Nanobody mutations against a DUF6894 protein

The starting design is a nanobody set against a DUF6894 domain-containing protein from Bosea.

Target sequence: MPRFFITSDDGNGAVSHDGPVEFPDRNTATRDAQSSLADVAREKLPGVRRFKSSVKVDDEAGDEVYRASLEFKGQTGAEIRMAADESSDEADRAADDVAASLRSKPS

Starting nanobody: QVQLQESGGGLVQPGGSLRLSCAASGSVFGIHYMGWYRQAPGKQRELVAAITRLGNPSYADSVKGRFTISRDNAKNTVYLQMNSLKPEDTAVYYCTARPLFVSSDYWGQGTQVTVSS

Predicted starting complex, target first:
Amino acid sequence: MPRFFITSDDGNGAVSHDGPVEFPDRNTATRDAQSSLADVAREKLPGVRRFKSSVKVDDEAGDEVYRASLEFKGQTGAEIRMAADESSDEADRAADDVAASLRSKPS
Amino acid sequence: QVQLQESGGGLVQPGGSLRLSCAASGSVFGIHYMGWYRQAPGKQRELVAAITRLGNPSYADSVKGRFTISRDNAKNTVYLQMNSLKPEDTAVYYCTARPLFVSSDYWGQGTQVTVSS
């Protein structure tokens, strides 16, 4: 059976195991990596607002045959409102700066 | 953390059969590869059989046709059916699991298999 190296990263740096994994073919290695990544996401998501992780599959010759990543970004209603307020405050501050600049000009 | 518990080892006559089990507990998600290694006295630990999360097995040449690995993902358990046992199969058999995001495999404490008359 052909052999493949799996590298994975959950945001804390890429990690590889010491030895390869045998699969019947590239497509099987790919599907197994996908399934494992999804399984990890299922475990992590109930406890986090953001989750980013990835896998990479290389063959024994060193050629990359597959990579995938999952990213989840959730926001509460409060977080959505806070972002909107911050954007509005920035716009108001910029408008005030322009108004102040115009008032201070010598005529 | 993953904990691995092996069972099913013992003493058996040549030509006999044993079934090993290894149950994983703890943070068992993301385990994409489980398997069995063995170590005989004075020898290095060697791979016996392994199985991917999707159920694709691999075997050492010395056990092909005699051993069958299988996996029950609902129970997080891997099994090794050992048939036509020979004295050279005598060893401590270790279960191993390979999760994503860690560089090291998890290992069980081992179970002794002895094949003798």

Nanobody CDR1 touches target Ile6, Val21, Asp39 and Glu43, while CDR2 lies along the target helix around Asp32. CDR3 follows the target's His17 loop and reaches between the Ser8 strand and the helix. Numbering is sequential along each chain, with no antibody scheme. All structures and outcomes here are computed, and none has been measured. Each step mutates the best design so far and is compared with it.

1. Q: Phe29 rests on target Glu43, and Leu100 on target Ser8, Ser36 and Val55. What do Phe29Tyr and Leu100Ile do? A: The pair is predicted to impair binding and is dropped. No reliable pose emerges, so neither the added hydroxyl nor the shifted branch can be blamed.

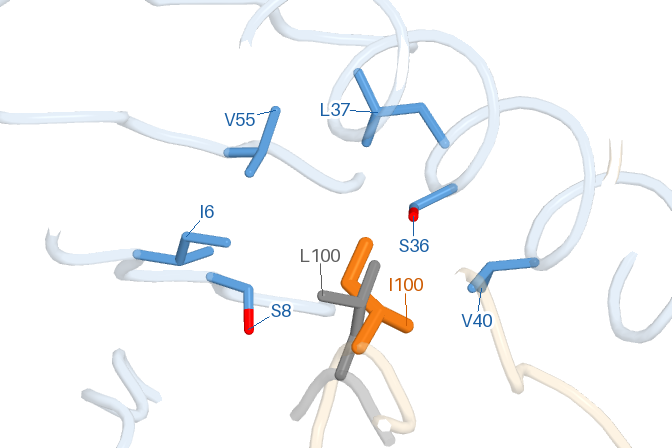
Leu100Ile near target Ser8, Ser36 and Val55, with the old side chain gray, the new one orange and target residues blue. These views use one predicted model apiece and draw its polar contacts as dashes; the description keeps to bonds found in a majority of the models.

2. Q: Asp105 only grazes target His17. How does Asp105Tyr fare? A: Computed binding goes down, and Asp105 stays. The complex is too uncertain to show why trading a small acid for an aromatic ring matters here.

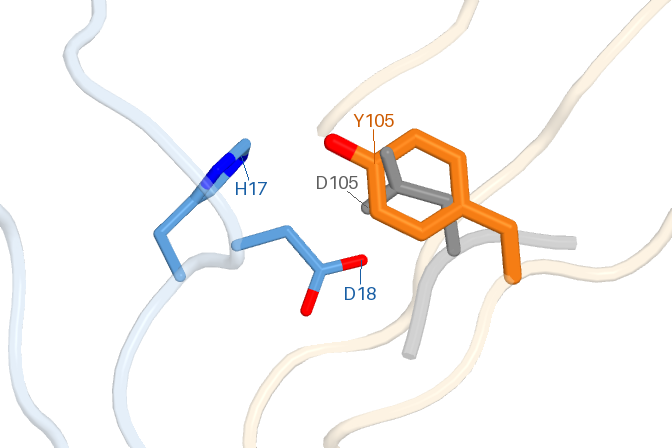
Asp105Tyr with target His17 and Asp18.

3. Q: Phe101 bonds through its backbone to target Ser8 and packs against Ser8, Asp9, Asp10 and Val40; Ser104 brushes target His17. What about Phe101Lys with Ser104His? A: The variant comes out far behind in the prediction and is discarded. It has no dependable pose. Losing the well-packed ring is a plausible cause, though this step cannot separate the mutations.

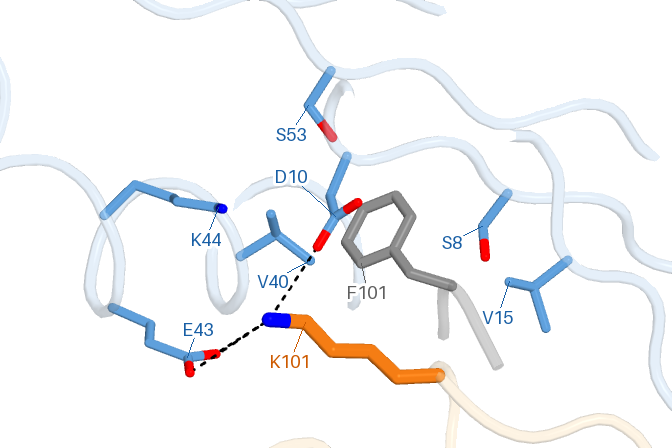
Phe101Lys among target Ser8, Asp10, Val40 and Glu43.

4. Q: Gly30 makes a backbone hydrogen bond to target Asp39, and Leu100 sits between strand and helix. What follows from Gly30Phe and Leu100Trp? A: The combination is computed to be unfavorable and is set aside. Either large ring might crowd the interface, but there is no trustworthy structure to check.

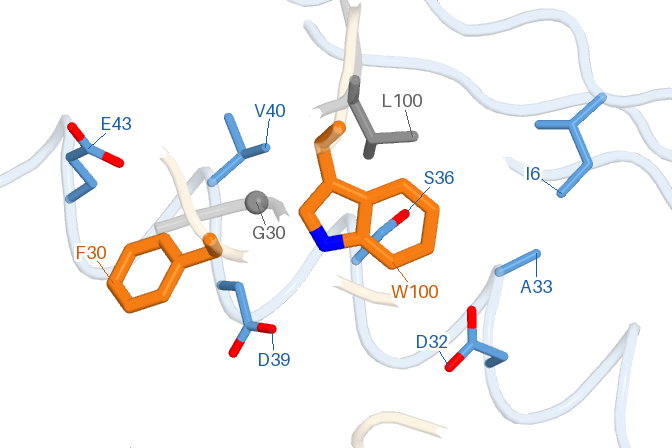
Leu100Trp and Gly30Phe with target Ile6, Ser36, Asp39 and Val40.

5. Q: His32 leans on target Ile6. What does His32Phe change? A: It is predicted to improve binding and is carried forward. Phe32 keeps Ile6 and adds target His17, while nanobody Thr52 gains a hydrogen bond to target Asp32. A nonpolar ring probably suits the greasy Ile6 surface better than polar histidine.

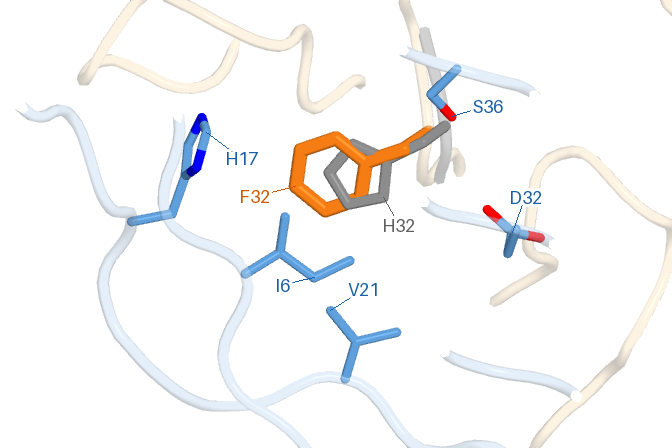
His32Phe beside target Ile6, His17 and Val21.

6. Q: Thr52 contacts target Phe23 and Asp32. Arg53 lies along the target helix, with a backbone bond to Asp32 and a salt bridge to Asp39. How do Thr52Asn and Arg53Pro fare? A: Computed binding falls sharply, and both are rejected. No credible pose remains. Proline lacks a backbone NH and restricts the loop, which may disrupt the bond to Asp32, though Asn52 could also contribute.

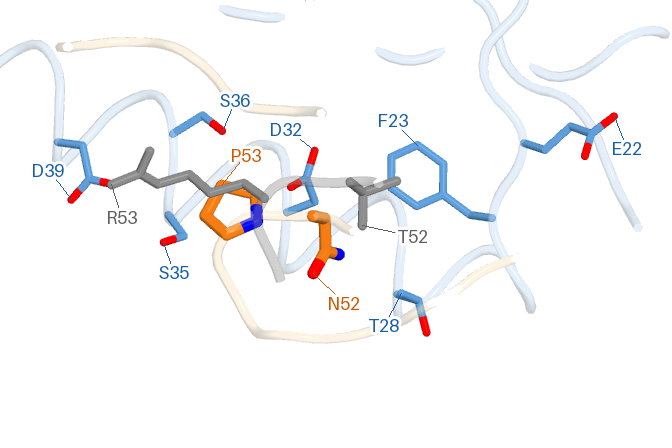
Arg53Pro and Thr52Asn with target Phe23, Asp32 and Asp39.

7. Q: The backbone of Pro99 bonds to target His17, while Ser103 skims target Val15, Ser16 and His17. What happens with Pro99Ala and Ser103Pro? A: This design comes out ahead in the prediction, and both mutations are kept. Pro103 packs against Val15, although Ala99 hardly reaches His17 and nanobody Gly30 loses its bond to target Asp39. Relocating the proline may shape CDR3 more suitably, but the credit belongs to the pair.

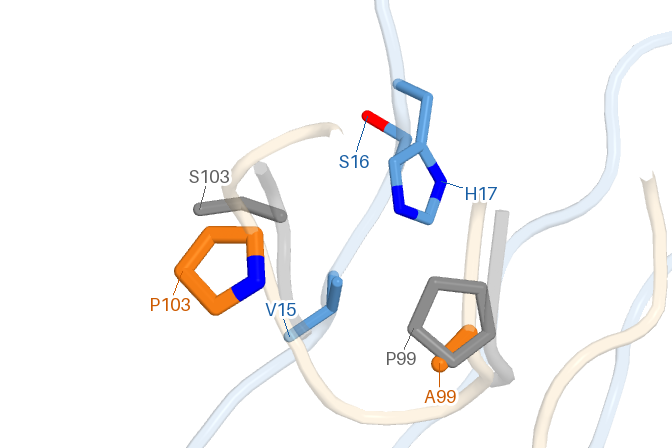
Ser103Pro and Pro99Ala along target Val15, Ser16 and His17.

8. Q: Phe32 touches target Ile6 and His17. Leu54 covers target Arg31, Asp32 and Ser35, with a backbone bond to Asp32. What do Phe32Leu and Leu54Arg do? A: The variant is predicted to bind far worse and is dropped. Leu32 loses His17, while Arg54 loses the backbone bond and brings its positive charge near Arg31. Reduced packing and charge repulsion could both contribute.

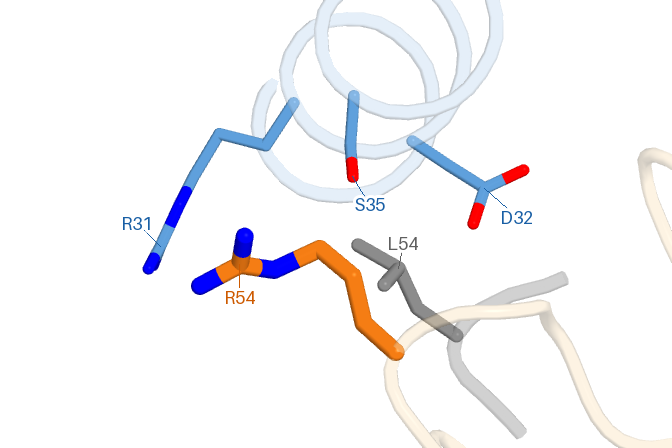
Leu54Arg against target Arg31, Asp32 and Ser35.

9. Q: Thr52 packs on target Phe23 and hydrogen-bonds to target Asp32, which Leu54 also contacts. How about Thr52Ala with Leu54Ile? A: Together they are computed to be unfavorable, and neither stays. Ala52 still touches both target residues but has no hydroxyl for the bond. Ile54 trades target Ser35 for Thr28. The missing bond or the altered fit may be responsible.

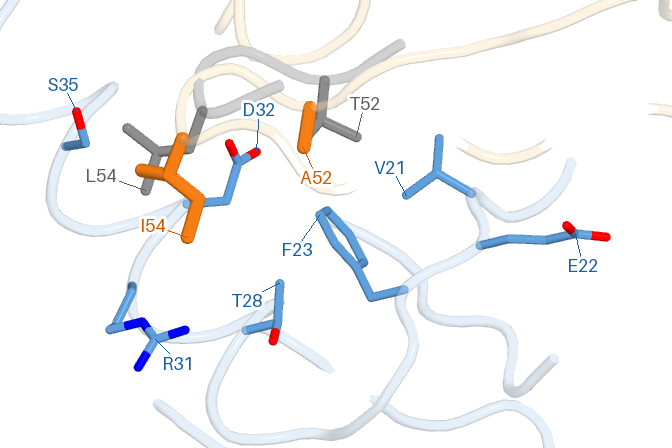
Leu54Ile and Thr52Ala near target Phe23, Thr28 and Asp32.

10. Q: Leu54 spans target Arg31, Asp32 and Ser35, and Asp105 is at the fringe of target His17. What comes of Leu54His and Asp105Gly? A: The pair comes out behind in the prediction and is not kept. His54 hydrogen-bonds to Asp32 but leaves Arg31 and Ser35, and the Gly105 backbone bonds to target Asp18. The new bonds may not repay the lost packing.

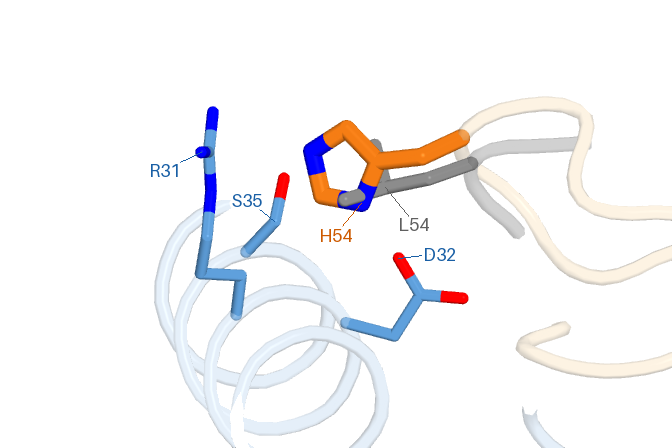
Leu54His with target Arg31, Asp32 and Ser35.

11. Q: Arg98 rests on target His17 and bonds to the backbone of target Asp18 and Gly19. Leu100 now touches target Ser8, Ser36 and Val40. What do Arg98Ser and Leu100Thr do? A: They are predicted to impair binding severely and are discarded. The pose is uncertain, but both side chains become smaller and may no longer reach their partners.

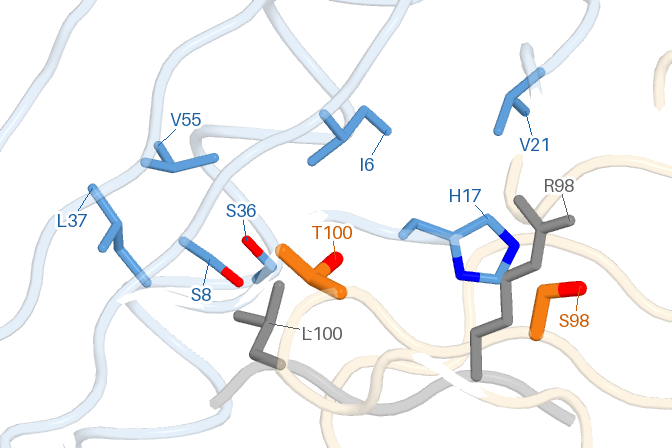
Leu100Thr and Arg98Ser with target Ser8, His17 and Ser36.

12. Q: Phe32 lies against target Ile6 and His17, and Pro103 against target Val15. How do Phe32Tyr and Pro103Thr compare? A: Computed binding goes down, so the earlier residues remain. Both replacements keep those contacts, and Tyr32 adds a hydrogen bond to His17. The contacts do not explain the decline; burying a hydroxyl or loosening the loop might.

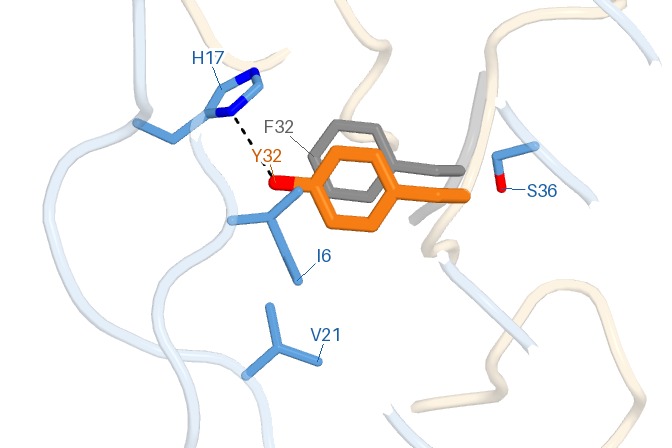
Phe32Tyr among target Ile6, His17 and Val21.

13. Q: Phe29 now packs against target Val40, Glu43 and Lys44. What is the effect of Phe29Ser? A: Predicted binding is about the same, and Phe29 is retained. Ser29 touches only Glu43, but hydrogen-bonds to it. This charged stretch of helix seems to accept a small polar group as readily as a ring.

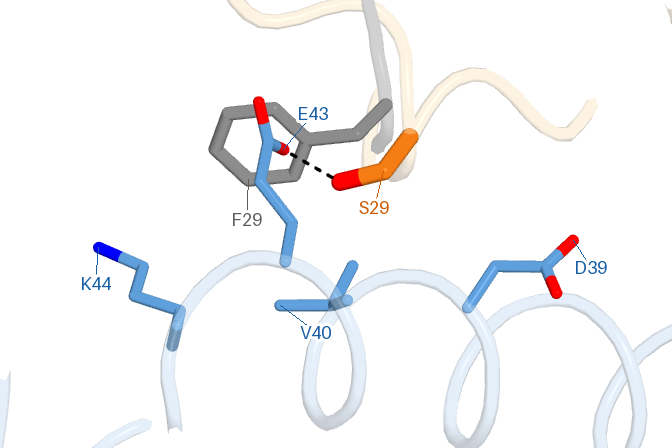
Phe29Ser beside target Val40, Glu43 and Lys44.

14. Q: Arg53 has a backbone bond to target Asp32 and a salt bridge to target Asp39; Leu100 meets target Ser8, Ser36 and Val40. What about Arg53His with Leu100Thr? A: The design is predicted to bind much worse and is rejected. His53 keeps the backbone bond but exchanges Asp39 for a hydrogen bond to target Ser35. Thr100 retains only Ser8. An underfilled space beside the helix is a likely cost, perhaps compounded by losing Asp39.

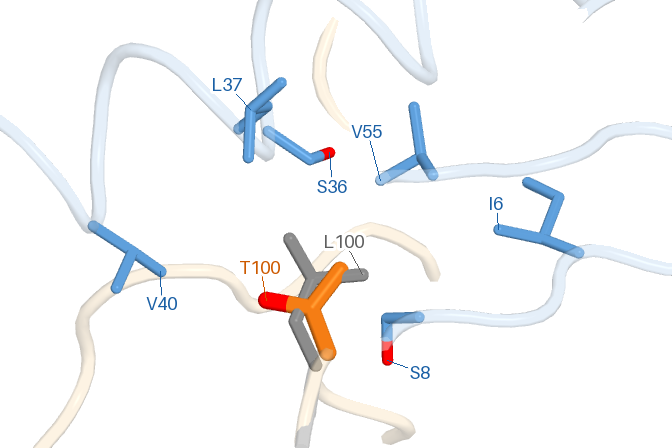
Leu100Thr with target Ser8, Ser36 and Val40.

15. Q: Arg98 reaches across target His17 to the backbone of Asp18 and Gly19. What does Arg98Ser do alone? A: It is computed to be strongly unfavorable, and Arg98 stays. Ser98 bonds to His17 but misses the loop backbone, and nanobody Val102 loses its own bond to His17. Serine appears too short to secure this loop.

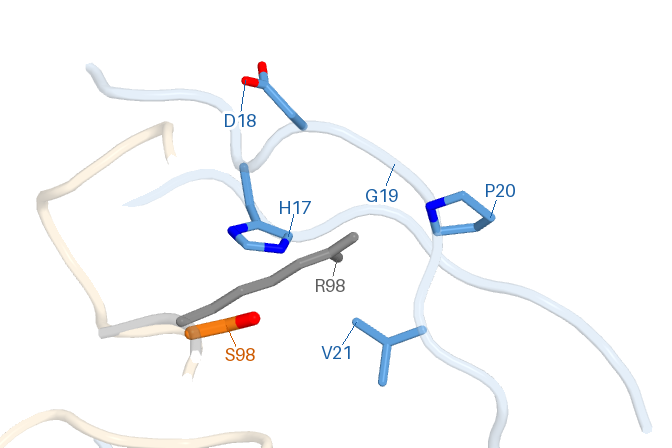
Arg98Ser beside target His17, Asp18 and Gly19.

16. Q: With Arg98 again on target His17, Asp18 and Gly19, how does Arg98Trp fare? A: It comes out far behind in the prediction and is dropped. Trp98 packs against target His17 and Val21 without bonding to the backbone, and nanobody Phe32 loses target Ile6. Bulk apparently cannot replace arginine's far-reaching hydrogen-bond donors.

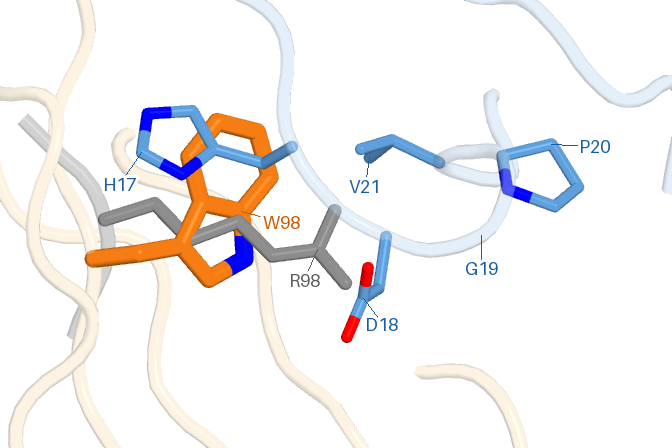
Arg98Trp with target His17, Gly19 and Val21.

17. Q: Phe101 bonds through its backbone to target Ser8 and touches target Ser8, Asp9, Asp10, Val40 and Ser53. What does Phe101Lys do by itself? A: Computed binding drops steeply, so Phe101 remains. Lys101 forms a salt bridge with target Glu43 but gives up all the former contacts, and nanobody Pro103 leaves target Val15. Despite the nearby acids, this site seems to value packing over charge pairing.

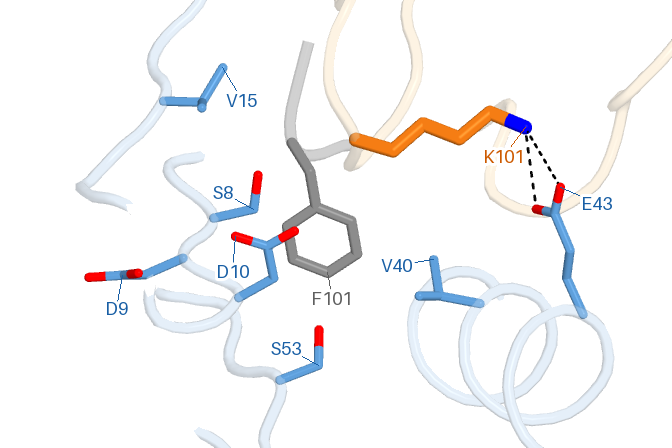
Phe101Lys near target Ser8, Asp10, Val40 and Glu43.

18. Q: Arg53 holds target Asp32 by a backbone bond and Asp39 by a salt bridge, while Leu100 touches target Ser8, Ser36 and Val40. What happens with Arg53Met and Leu100Phe? A: The pair is predicted to improve binding and is carried forward. Met53 keeps the backbone bond and lies along target Ser35, Ser36 and Asp39. Phe100 extends its reach to target Leu37 and Val55, and nanobody Gly30 regains its bond to Asp39. Fuller packing probably outweighs the lost salt bridge, though neither mutation is tested alone.

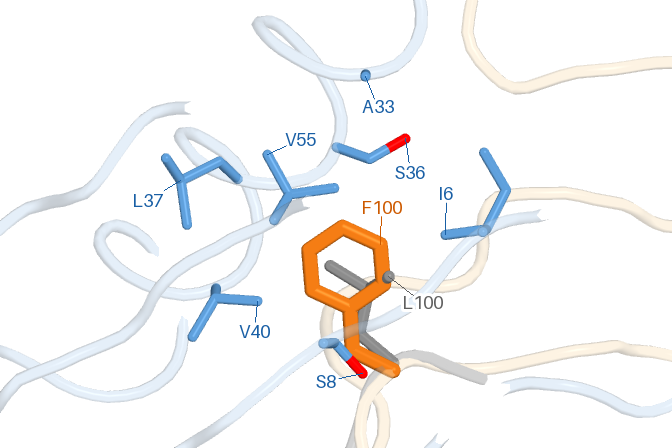
Leu100Phe among target Ser8, Ser36, Leu37, Val40 and Val55.

19. Q: Asn56 touches target Phe23, and Phe101 covers target Ser8, Asp9, Asp10 and Val40. What do Asn56Thr and Phe101Leu do? A: The variant is predicted to bind worse and is not kept. Thr56 still meets Phe23, and Leu101 preserves the backbone bond to Ser8 but loses Val40. Leucine may be too small to bridge strand and helix, although Thr56 could share the blame.

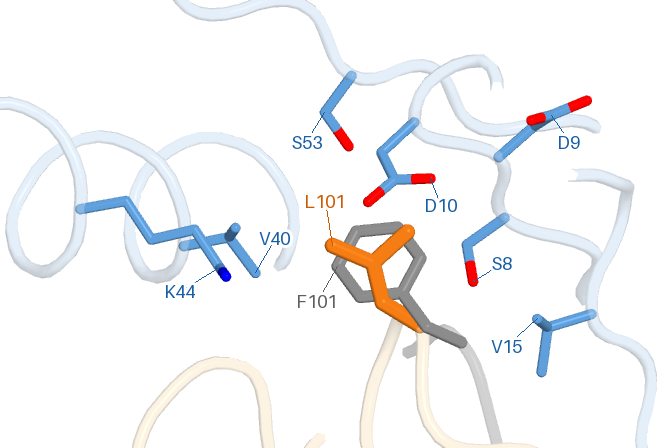
Phe101Leu with target Ser8, Asp9, Asp10 and Val40.

The best design overall comes from step 18 and carries His32Phe, Arg53Met, Pro99Ala, Leu100Phe and Ser103Pro. It is predicted to bind far better than the start, with a confidently modelled interface.

Final nanobody: QVQLQESGGGLVQPGGSLRLSCAASGSVFGIFYMGWYRQAPGKQRELVAAITMLGNPSYADSVKGRFTISRDNAKNTVYLQMNSLKPEDTAVYYCTARAFFVPSDYWGQGTQVTVSS

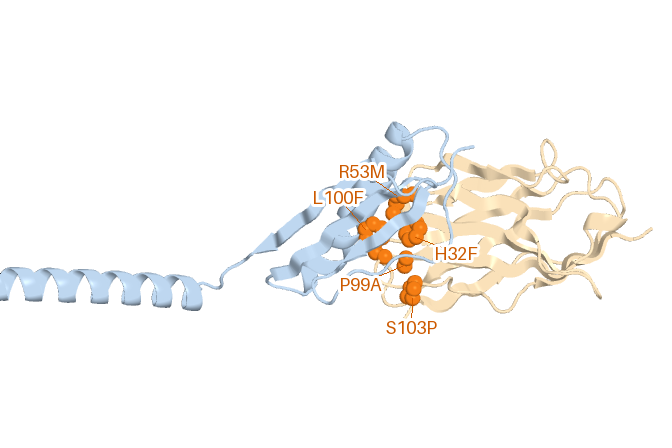
The final complex, with the target pale blue, the nanobody pale orange and side chains that differ from the start as orange spheres.

What does this target want from a binder? The predictions favor phenylalanines at nanobody positions 100 and 101, filling the space between the target's Ser8 strand and its helix around Val40. They favor another at nanobody position 32, against target Ile6 and His17, and a long hydrogen-bond donor, Arg98, reaching the target backbone around Gly19. Along the helix, they favor nanobody Met53 and Leu54 for packing and backbone bonds to target Asp32, with the Thr52 hydroxyl bonding there too. The nanobody's Ala99 and Pro103 are favored as a pair, as are Met53 and Phe100, while its position 29 tolerates either phenylalanine or serine.

The clearest things to avoid in the nanobody, by these predictions, are serine or tryptophan at 98 and lysine at 101. Threonine at 100, proline at 53 and a positive charge facing target Arg31 also look unfavorable, though each is seen only alongside another mutation. The predictions generally disfavor giving up close packing to gain a hydrogen bond or salt bridge.